Biochemist: Which surface does this antibody Fv cover on its target, the GIY-YIG domain of UvrABC system protein C from Salinispora tropica?

The target is: ESPGVYRFRDGTGRVIYVGKARNLRNRLNSYFADPVNLHQRTRQMVFTAESVDWISVATEVEALQQEFTEIKQYDPRFNV

The starting design is: VH: EVTLKESGPALVKPTQTLTLTCTFSGFSLGTSRLRAGWIRQPPGKALEWLANINSRDNKYYNPSLKNRLTISKDTSKNQVVLTMTNMDPVDTATYYCARIEGFFSDVWGQGTMVTVSS VL: DIQMTQSPSSLSASVGDRVTITCLASEDVLVGLAWYQQKPGKAPKLLIYAFSNLYSGVPSRFSGSGSGTDYTLTISSLQPEDFATYYCQQSQGYRFTFGGGTKVEIK

Computed backbone of the complex, before any changes:
Amino acid sequence: ESPGVYRFRDGTGRVIYVGKARNLRNRLNSYFADPVNLHQRTRQMVFTAESVDWISVATEVEALQQEFTEIKQYDPRFNV
Amino acid sequence: EVTLKESGPALVKPTQTLTLTCTFSGFSLGTSRLRAGWIRQPPGKALEWLANINSRDNKYYNPSLKNRLTISKDTSKNQVVLTMTNMDPVDTATYYCARIEGFFSDVWGQGTMVTVSS
Amino acid sequence: DIQMTQSPSSLSASVGDRVTITCLASEDVLVGLAWYQQKPGKAPKLLIYAFSNLYSGVPSRFSGSGSGTDYTLTISSLQPEDFATYYCQQSQGYRFTFGGGTKVEIK
Repeated sequence: ESPGVYRFRDGTGRVIYVGKARNLRNRLNSYFADPVNLHQRTRQMVFTAESVDWISVATEVEALQQEFTEIKQYDPRFNV
Repeated sequence: EVTLKESGPALVKPTQTLTLTCTFSGFSLGTSRLRAGWIRQPPGKALEWLANINSRDNKYYNPSLKNRLTISKDTSKNQVVLTMTNMDPVDTATYYCARIEGFFSDVWGQGTMVTVSS
Repeated sequence: DIQMTQSPSSLSASVGDRVTITCLASEDVLVGLAWYQQKPGKAPKLLIYAFSNLYSGVPSRFSGSGSGTDYTLTISSLQPEDFATYYCQQSQGYRFTFGGGTKVEIK
């Protein structure tokens, strides 16, 4: 229900993927609901992840900007 | 199909060190992504998580058990080992190992009962 | 460290009843929440992962829901084989924490 940015991390704490969502709960759930139907890169990312964290923001525009900033900051392995 | 089996002593005296071994079956030793944890359950009581280990040998422990726990793995034997020092009668429990997939324990061993008494 | 408070600790219900079990987390766990079923003398089995997704082979009468810190397991029509103890579990921060369990008994 709130927009936000989420981060998947590997077992060392390194950020391996950053994403944004209009609804964090729904978006994050989609990674787990049917893993056999995920694209291979996304499935590999989810299987590599051992933690997820997030921040909520007020607007979708803020989520987009935050996502861009975090992709630049972390250079995550699974972001294109 | 992946199965897990716990092994170790059924009886341990107070102050002794418990060593439990979890043996994985049903996948190739070379396929890698061995992630596992240990959970215990005192008779009639709730589940209590003890420790996890991942494929890159990162280890995570229940902080309430202080420095009593050591988890390790031997990938050549498909085994994960838990060592718990200074056993006490309150540590009497069924000990389970489990495979971790994603953020959850999806396959569990049958459990092994460990009694700690004089 | 995240605390998980599970309620009720036990309940009695009849076959066919709708049963609801609640798990309250001390912090938001979002998708890091699972539910397990444990029958007497047996190892736990995973029922629900990522708060709302049914694990393979789990009957559709089981469902999970939640928001923020409040999570719920529902059995829409209790069956005799559902007589068991149910546990929630969180996995935020690489560590697991189980709730205290809910024993479901058939009247």

Structural biologist: It covers helical residues including Arg25, Leu28, Phe32 and Phe47, a strand from Glu50 to Trp54, and a loop around Gly11. Numbering is sequential along each chain, not by an antibody scheme. Every structure and binding outcome here is a model's prediction, with no assay behind it.

Biochemist: What happens with light-chain V31W, in CDR-L1?

Structural biologist: The mutant is far less likely to bind, by the model. Valine rests against target Leu28 and Phe32, whereas tryptophan yields no reliable binding geometry. The large ring may crowd that hydrophobic patch.

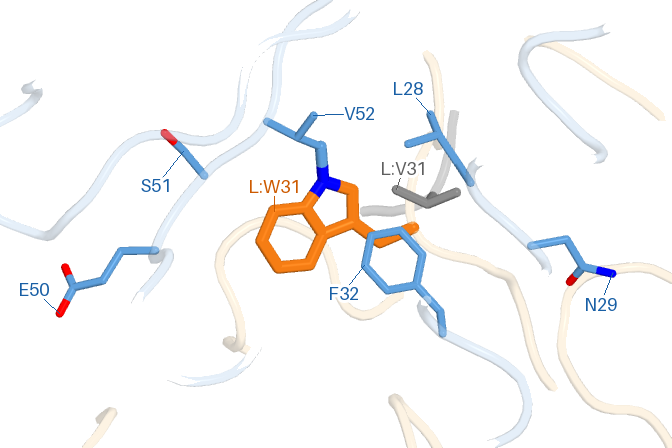
Light-chain V31W is shown with the old side chain gray, the new one orange, and target residues including Leu28 and Phe32 blue. Throughout, dashed lines are the polar contacts of just the one model drawn; a bond that most other predictions lack is treated as absent in the text.

Biochemist: How about heavy-chain R33T and F103E with light-chain A50H?

Structural biologist: Predicted binding becomes much less likely. Heavy-chain Arg33 hydrogen-bonds to the backbone of target Phe47, while heavy-chain Phe103 and light-chain Ala50 both touch target Phe32. The mutant cannot be placed with confidence. Phe103 also lies against target Glu50, so glutamate there could be repelled, but no single replacement can be blamed.

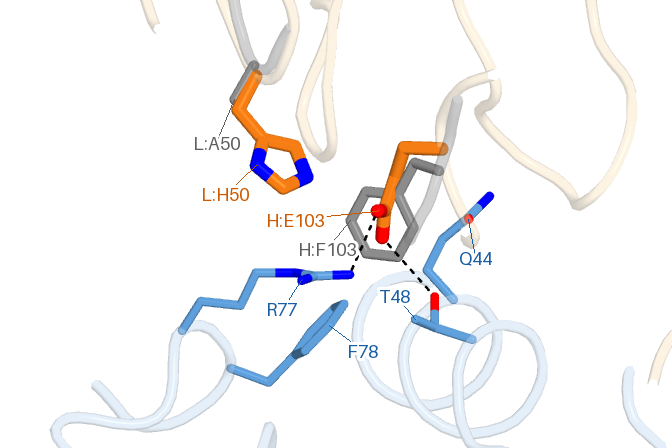
Heavy-chain F103E and light-chain A50H appear with target Gln44, Thr48, Arg77 and Phe78, the old binder overlaid on the new pose.

Biochemist: And heavy-chain F104W, in CDR-H3?

Structural biologist: By the model, it is far less likely to bind. The phenylalanine has no consistent target contact and the mutant's position is uncertain, so contacts don't explain this result.

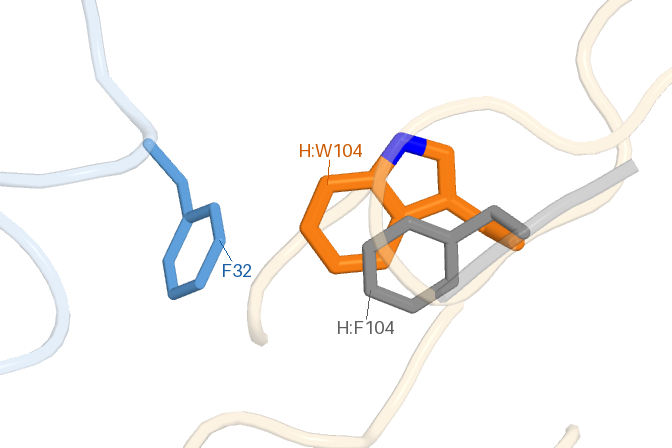
Heavy-chain F104W is drawn with target Phe32.

Biochemist: What about light-chain V31L, F51W and N53S together?

Structural biologist: That mutant is less likely to bind, according to the model. Besides Val31, it alters two CDR-L2 residues: Phe51, which lies against target Arg25 and Asn29, and Asn53, which hydrogen-bonds to that asparagine. No dependable pose emerges. Added bulk or serine's shorter reach could be responsible.

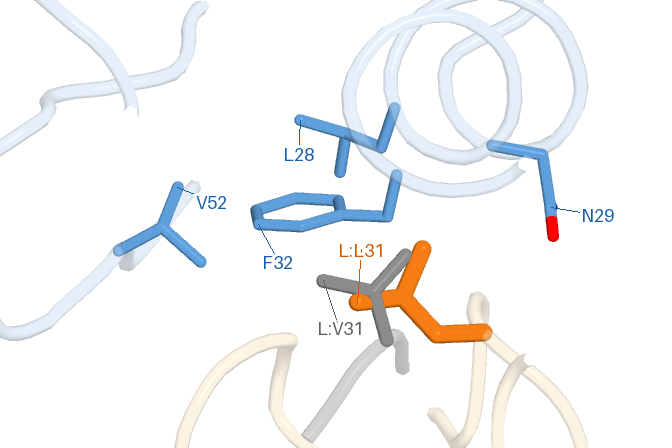
Light-chain V31L appears with target Leu28, Asn29, Phe32 and Val52.

Biochemist: How does heavy-chain G102L fare with light-chain D28Y and V31F?

Structural biologist: The modelled chance of binding falls sharply, and the new contacts are uncertain. Originally, heavy-chain Gly102 has no regular partner and light-chain Asp28 touches target Trp54. Every enlargement of light-chain Val31 has accompanied a loss, suggesting limited room, though only tryptophan was tried alone.

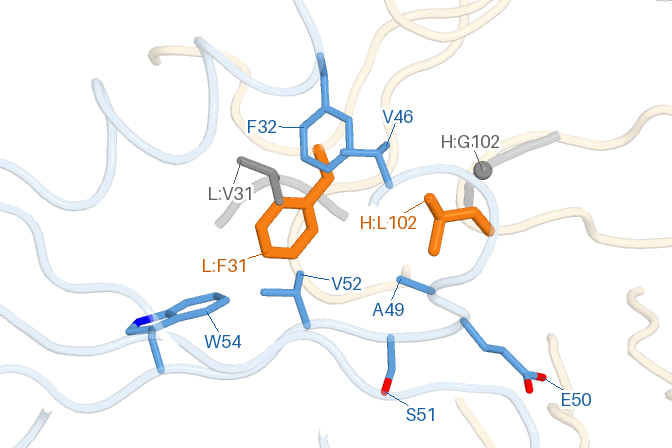
Light-chain V31F and heavy-chain G102L are shown with target residues including Phe32, Glu50, Val52 and Trp54.

Biochemist: What does heavy-chain R35N do?

Structural biologist: It makes binding far less likely in the model. This CDR-H1 arginine forms a salt bridge with target Glu50. Asparagine is shorter and neutral, so losing the charge pair plausibly explains why no convincing complex appears.

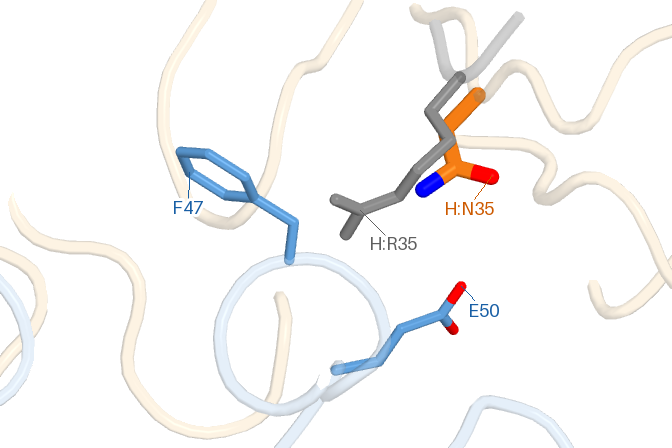
Heavy-chain R35N is drawn with target Phe47 and Glu50.

Biochemist: And heavy-chain R33G and R35K with light-chain Y94F?

Structural biologist: The model rates this mutant much less likely to bind. Tyr94 in CDR-L3 hydrogen-bonds to the target backbone at Asp10 and Gly13, and phenylalanine lacks its hydroxyl. Lysine keeps the charge facing target Glu50 but changes its geometry, and glycine removes the side chain beside target Phe47. Without a trustworthy pose, all remain possible causes.

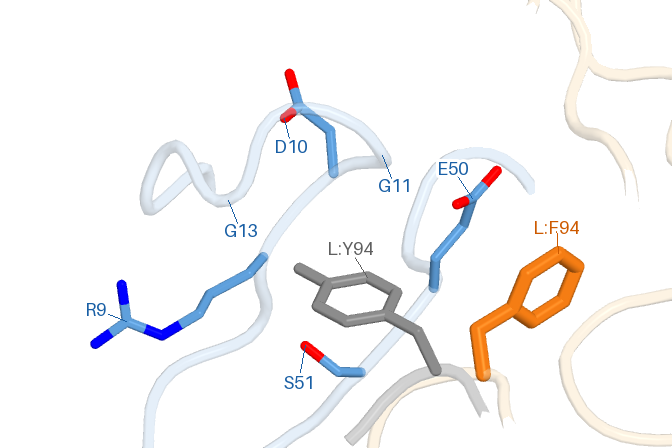
Light-chain Y94F appears with target residues including Asp10, Gly11, Gly13 and Glu50.

Biochemist: What of heavy-chain R33V with light-chain L30Y and F51W?

Structural biologist: Binding is predicted to be far less likely. Light-chain Leu30 nestles among target Arg25, Leu28 and Trp54, where tyrosine may fit poorly. Valine also lacks arginine's hydrogen-bonding side chain. The mutant has no clear placement, and these effects can't be separated from the tryptophan's.

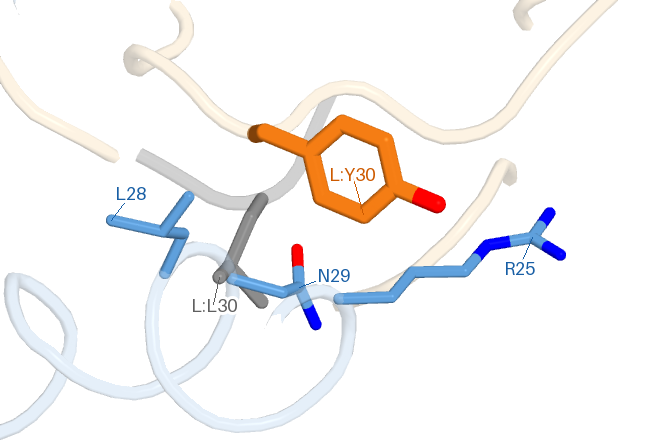
Light-chain L30Y is shown with target Arg25, Leu28 and Asn29, the old binder overlaid on the new pose.

Biochemist: What happens with light-chain F51Y?

Structural biologist: It is more likely to bind, by the model, and replaces the starting sequence as the working design. Tyrosine lies against target Arg25 and Asn29 just as phenylalanine does. Its hydroxyl may suit those polar neighbours, but no new hydrogen bond appears to explain the gain.

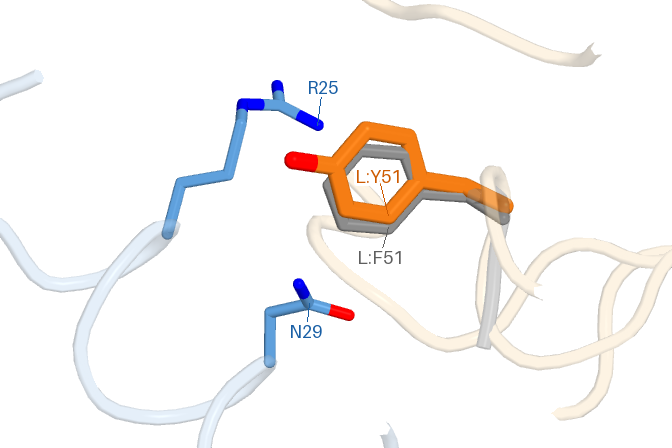
Light-chain F51Y is drawn with target Arg25 and Asn29.

Biochemist: How about heavy-chain R56K with light-chain Y51F and G93N?

Structural biologist: Against the working design, the predicted likelihood of binding drops steeply. Heavy-chain Arg56 only grazes target Asp10 and Thr12, as light-chain Gly93 does target Ser51, and the mutant's contacts are unresolved. Undoing the tyrosine probably costs something, and the other replacements may add to that.

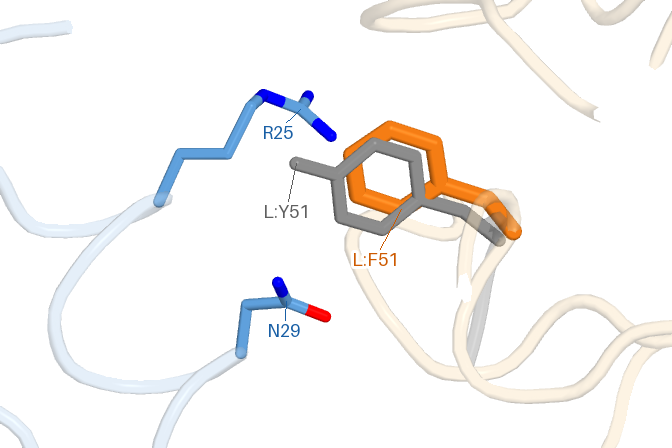
Light-chain Y51F is drawn with target Arg25 and Asn29.

Biochemist: And heavy-chain S105L with light-chain L30I and Y94F?

Structural biologist: This one is much less likely to bind in the model, which settles on no arrangement. Heavy-chain Ser105 has no persistent target contact. The light-chain replacements could disturb both the packing around target Leu28 and the hydrogen bonds to target Asp10 and Gly13.

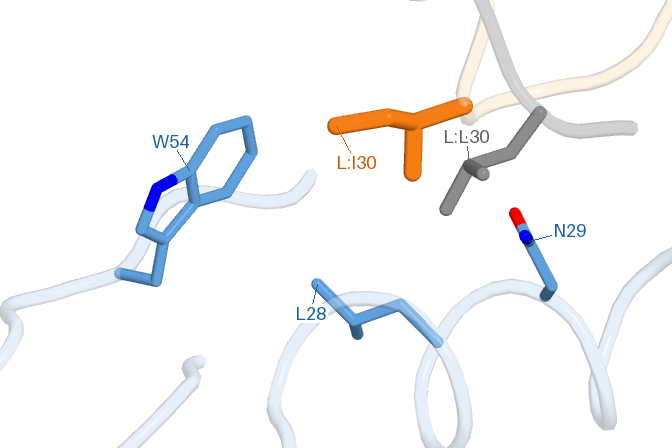
Light-chain L30I appears with target Leu28, Asn29 and Trp54, the old binder overlaid on the new pose.

Biochemist: What does light-chain L30I do alone?

Structural biologist: It is enough to make predicted binding far less likely. Leucine contacts target Leu24, Arg25, Leu28 and Trp54, and its backbone hydrogen-bonds to that arginine. Isoleucine gives no reliable pose. It is the same size but branches nearer the backbone, so shape seems to matter beyond hydrophobicity.

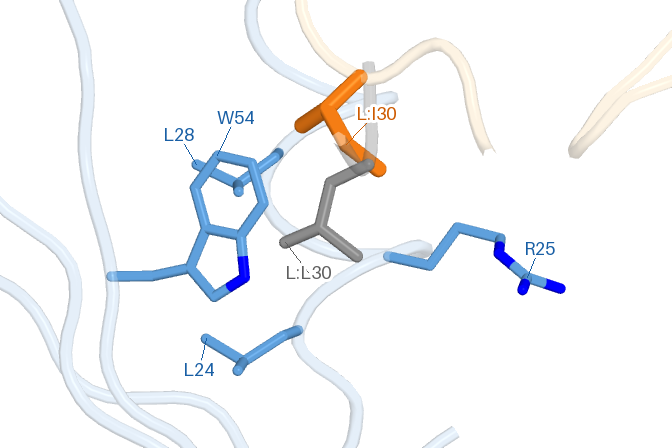
Light-chain L30I is shown with target Leu24, Arg25, Leu28 and Trp54.

Biochemist: What about heavy-chain S55W and F104W with light-chain G32F?

Structural biologist: The model finds this mutant more likely to bind, so all three join F51Y in the working design. None of the old residues touches the target consistently. Now heavy-chain Trp55 meets target Phe47, heavy-chain Trp104 meets target Phe32, and light-chain Phe32 lies against target Phe32 and Val52. Heavy-chain Arg35 gains hydrogen bonds to the target backbone at Phe47 and Thr48, and heavy-chain Tyr60 bonds to target Glu50. Some packing is lost, including heavy-chain Phe103 against target Val52 and light-chain Ala50 against target Phe32.

The new rings plausibly cover more hydrophobic surface, though none can take individual credit. F104W alone was strongly unfavourable, so its effect may depend on its neighbours.

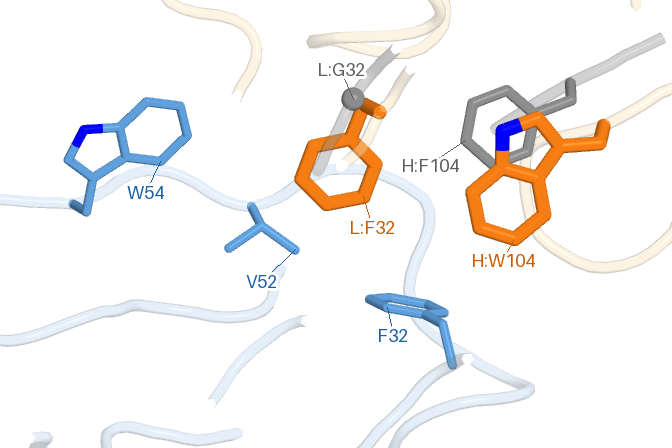
Light-chain G32F and heavy-chain F104W appear with target Phe32, Val52 and Trp54.

Biochemist: How does heavy-chain G102P fare?

Structural biologist: It is about as likely to bind, by the model, so the working design keeps glycine. Proline adds a contact with target Phe32, and light-chain Phe32 reaches target Trp54. However, hydrogen bonds to the target backbone at Thr48 and Val52 disappear, and light-chain Asp28 approaches the like-charged target Glu1. These changes may cancel.

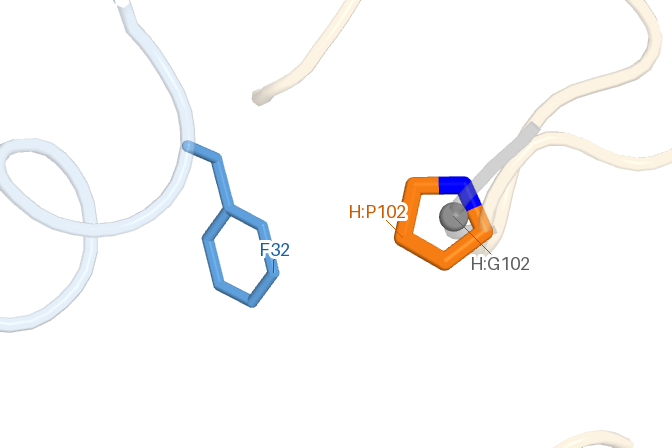
Heavy-chain G102P is drawn with target Phe32.

Biochemist: And heavy-chain Y60H, in CDR-H2?

Structural biologist: Binding becomes more likely in the model, and the replacement is kept. Tyrosine hydrogen-bonds to target Glu50, whereas histidine sits against target Gly11 and bonds to its backbone. Heavy-chain Phe103 regains target Val52 and light-chain Ala50 regains target Phe32, while light-chain Gln92 pairs backbone to backbone with that valine. Hydrogen bonds to the target backbone at Ala33, Phe47 and Thr48 are lost. The smaller ring may let the interface settle more favourably.

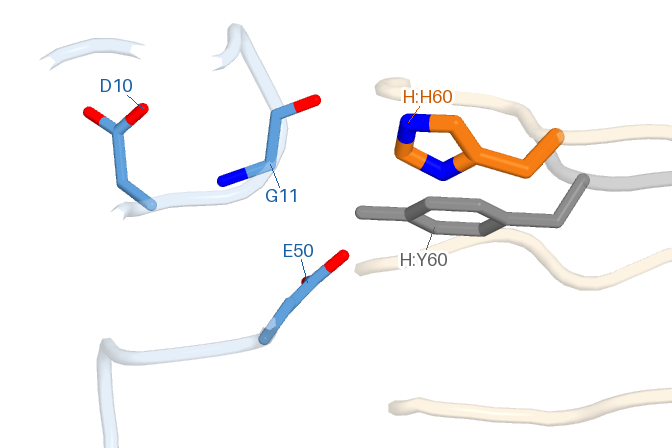
Heavy-chain Y60H is shown with target Asp10, Gly11 and Glu50.

Biochemist: Which design is best overall?

Structural biologist: The one carrying heavy-chain S55W, Y60H and F104W with light-chain G32F and F51Y. By the model, it is far more likely to bind than the start, and its interface is confidently predicted.

Its sequence is: VH: EVTLKESGPALVKPTQTLTLTCTFSGFSLGTSRLRAGWIRQPPGKALEWLANINWRDNKHYNPSLKNRLTISKDTSKNQVVLTMTNMDPVDTATYYCARIEGFWSDVWGQGTMVTVSS VL: DIQMTQSPSSLSASVGDRVTITCLASEDVLVFLAWYQQKPGKAPKLLIYAYSNLYSGVPSRFSGSGSGTDYTLTISSLQPEDFATYYCQQSQGYRFTFGGGTKVEIK

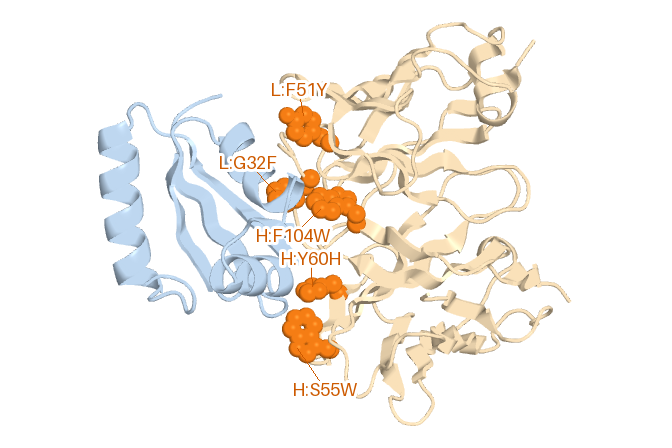
The whole final complex shows the target pale blue, the binder pale orange, and side chains that differ from the start as orange spheres.

Biochemist: So what does this target want from a binder?

Structural biologist: The predictions favor aromatic cover over target Phe32, Phe47 and Val52, supplied collectively by heavy-chain Trp55, Phe103 and Trp104 and light-chain Phe32. Around target Leu28, they favor leucine at light-chain 30 and compact valine at 31. The preferred polar partners are heavy-chain Arg35 for target Glu50, heavy-chain His60 and light-chain Tyr94 for the backbone around target Gly11, and light-chain Tyr51 beside target Arg25 and Asn29.

They argue against removing the salt bridge, reshaping light-chain Leu30 or enlarging light-chain Val31. Replacing heavy-chain Arg33 or light-chain Tyr94, or putting tryptophan at light-chain 51, also looks risky, though that evidence comes only from combined replacements.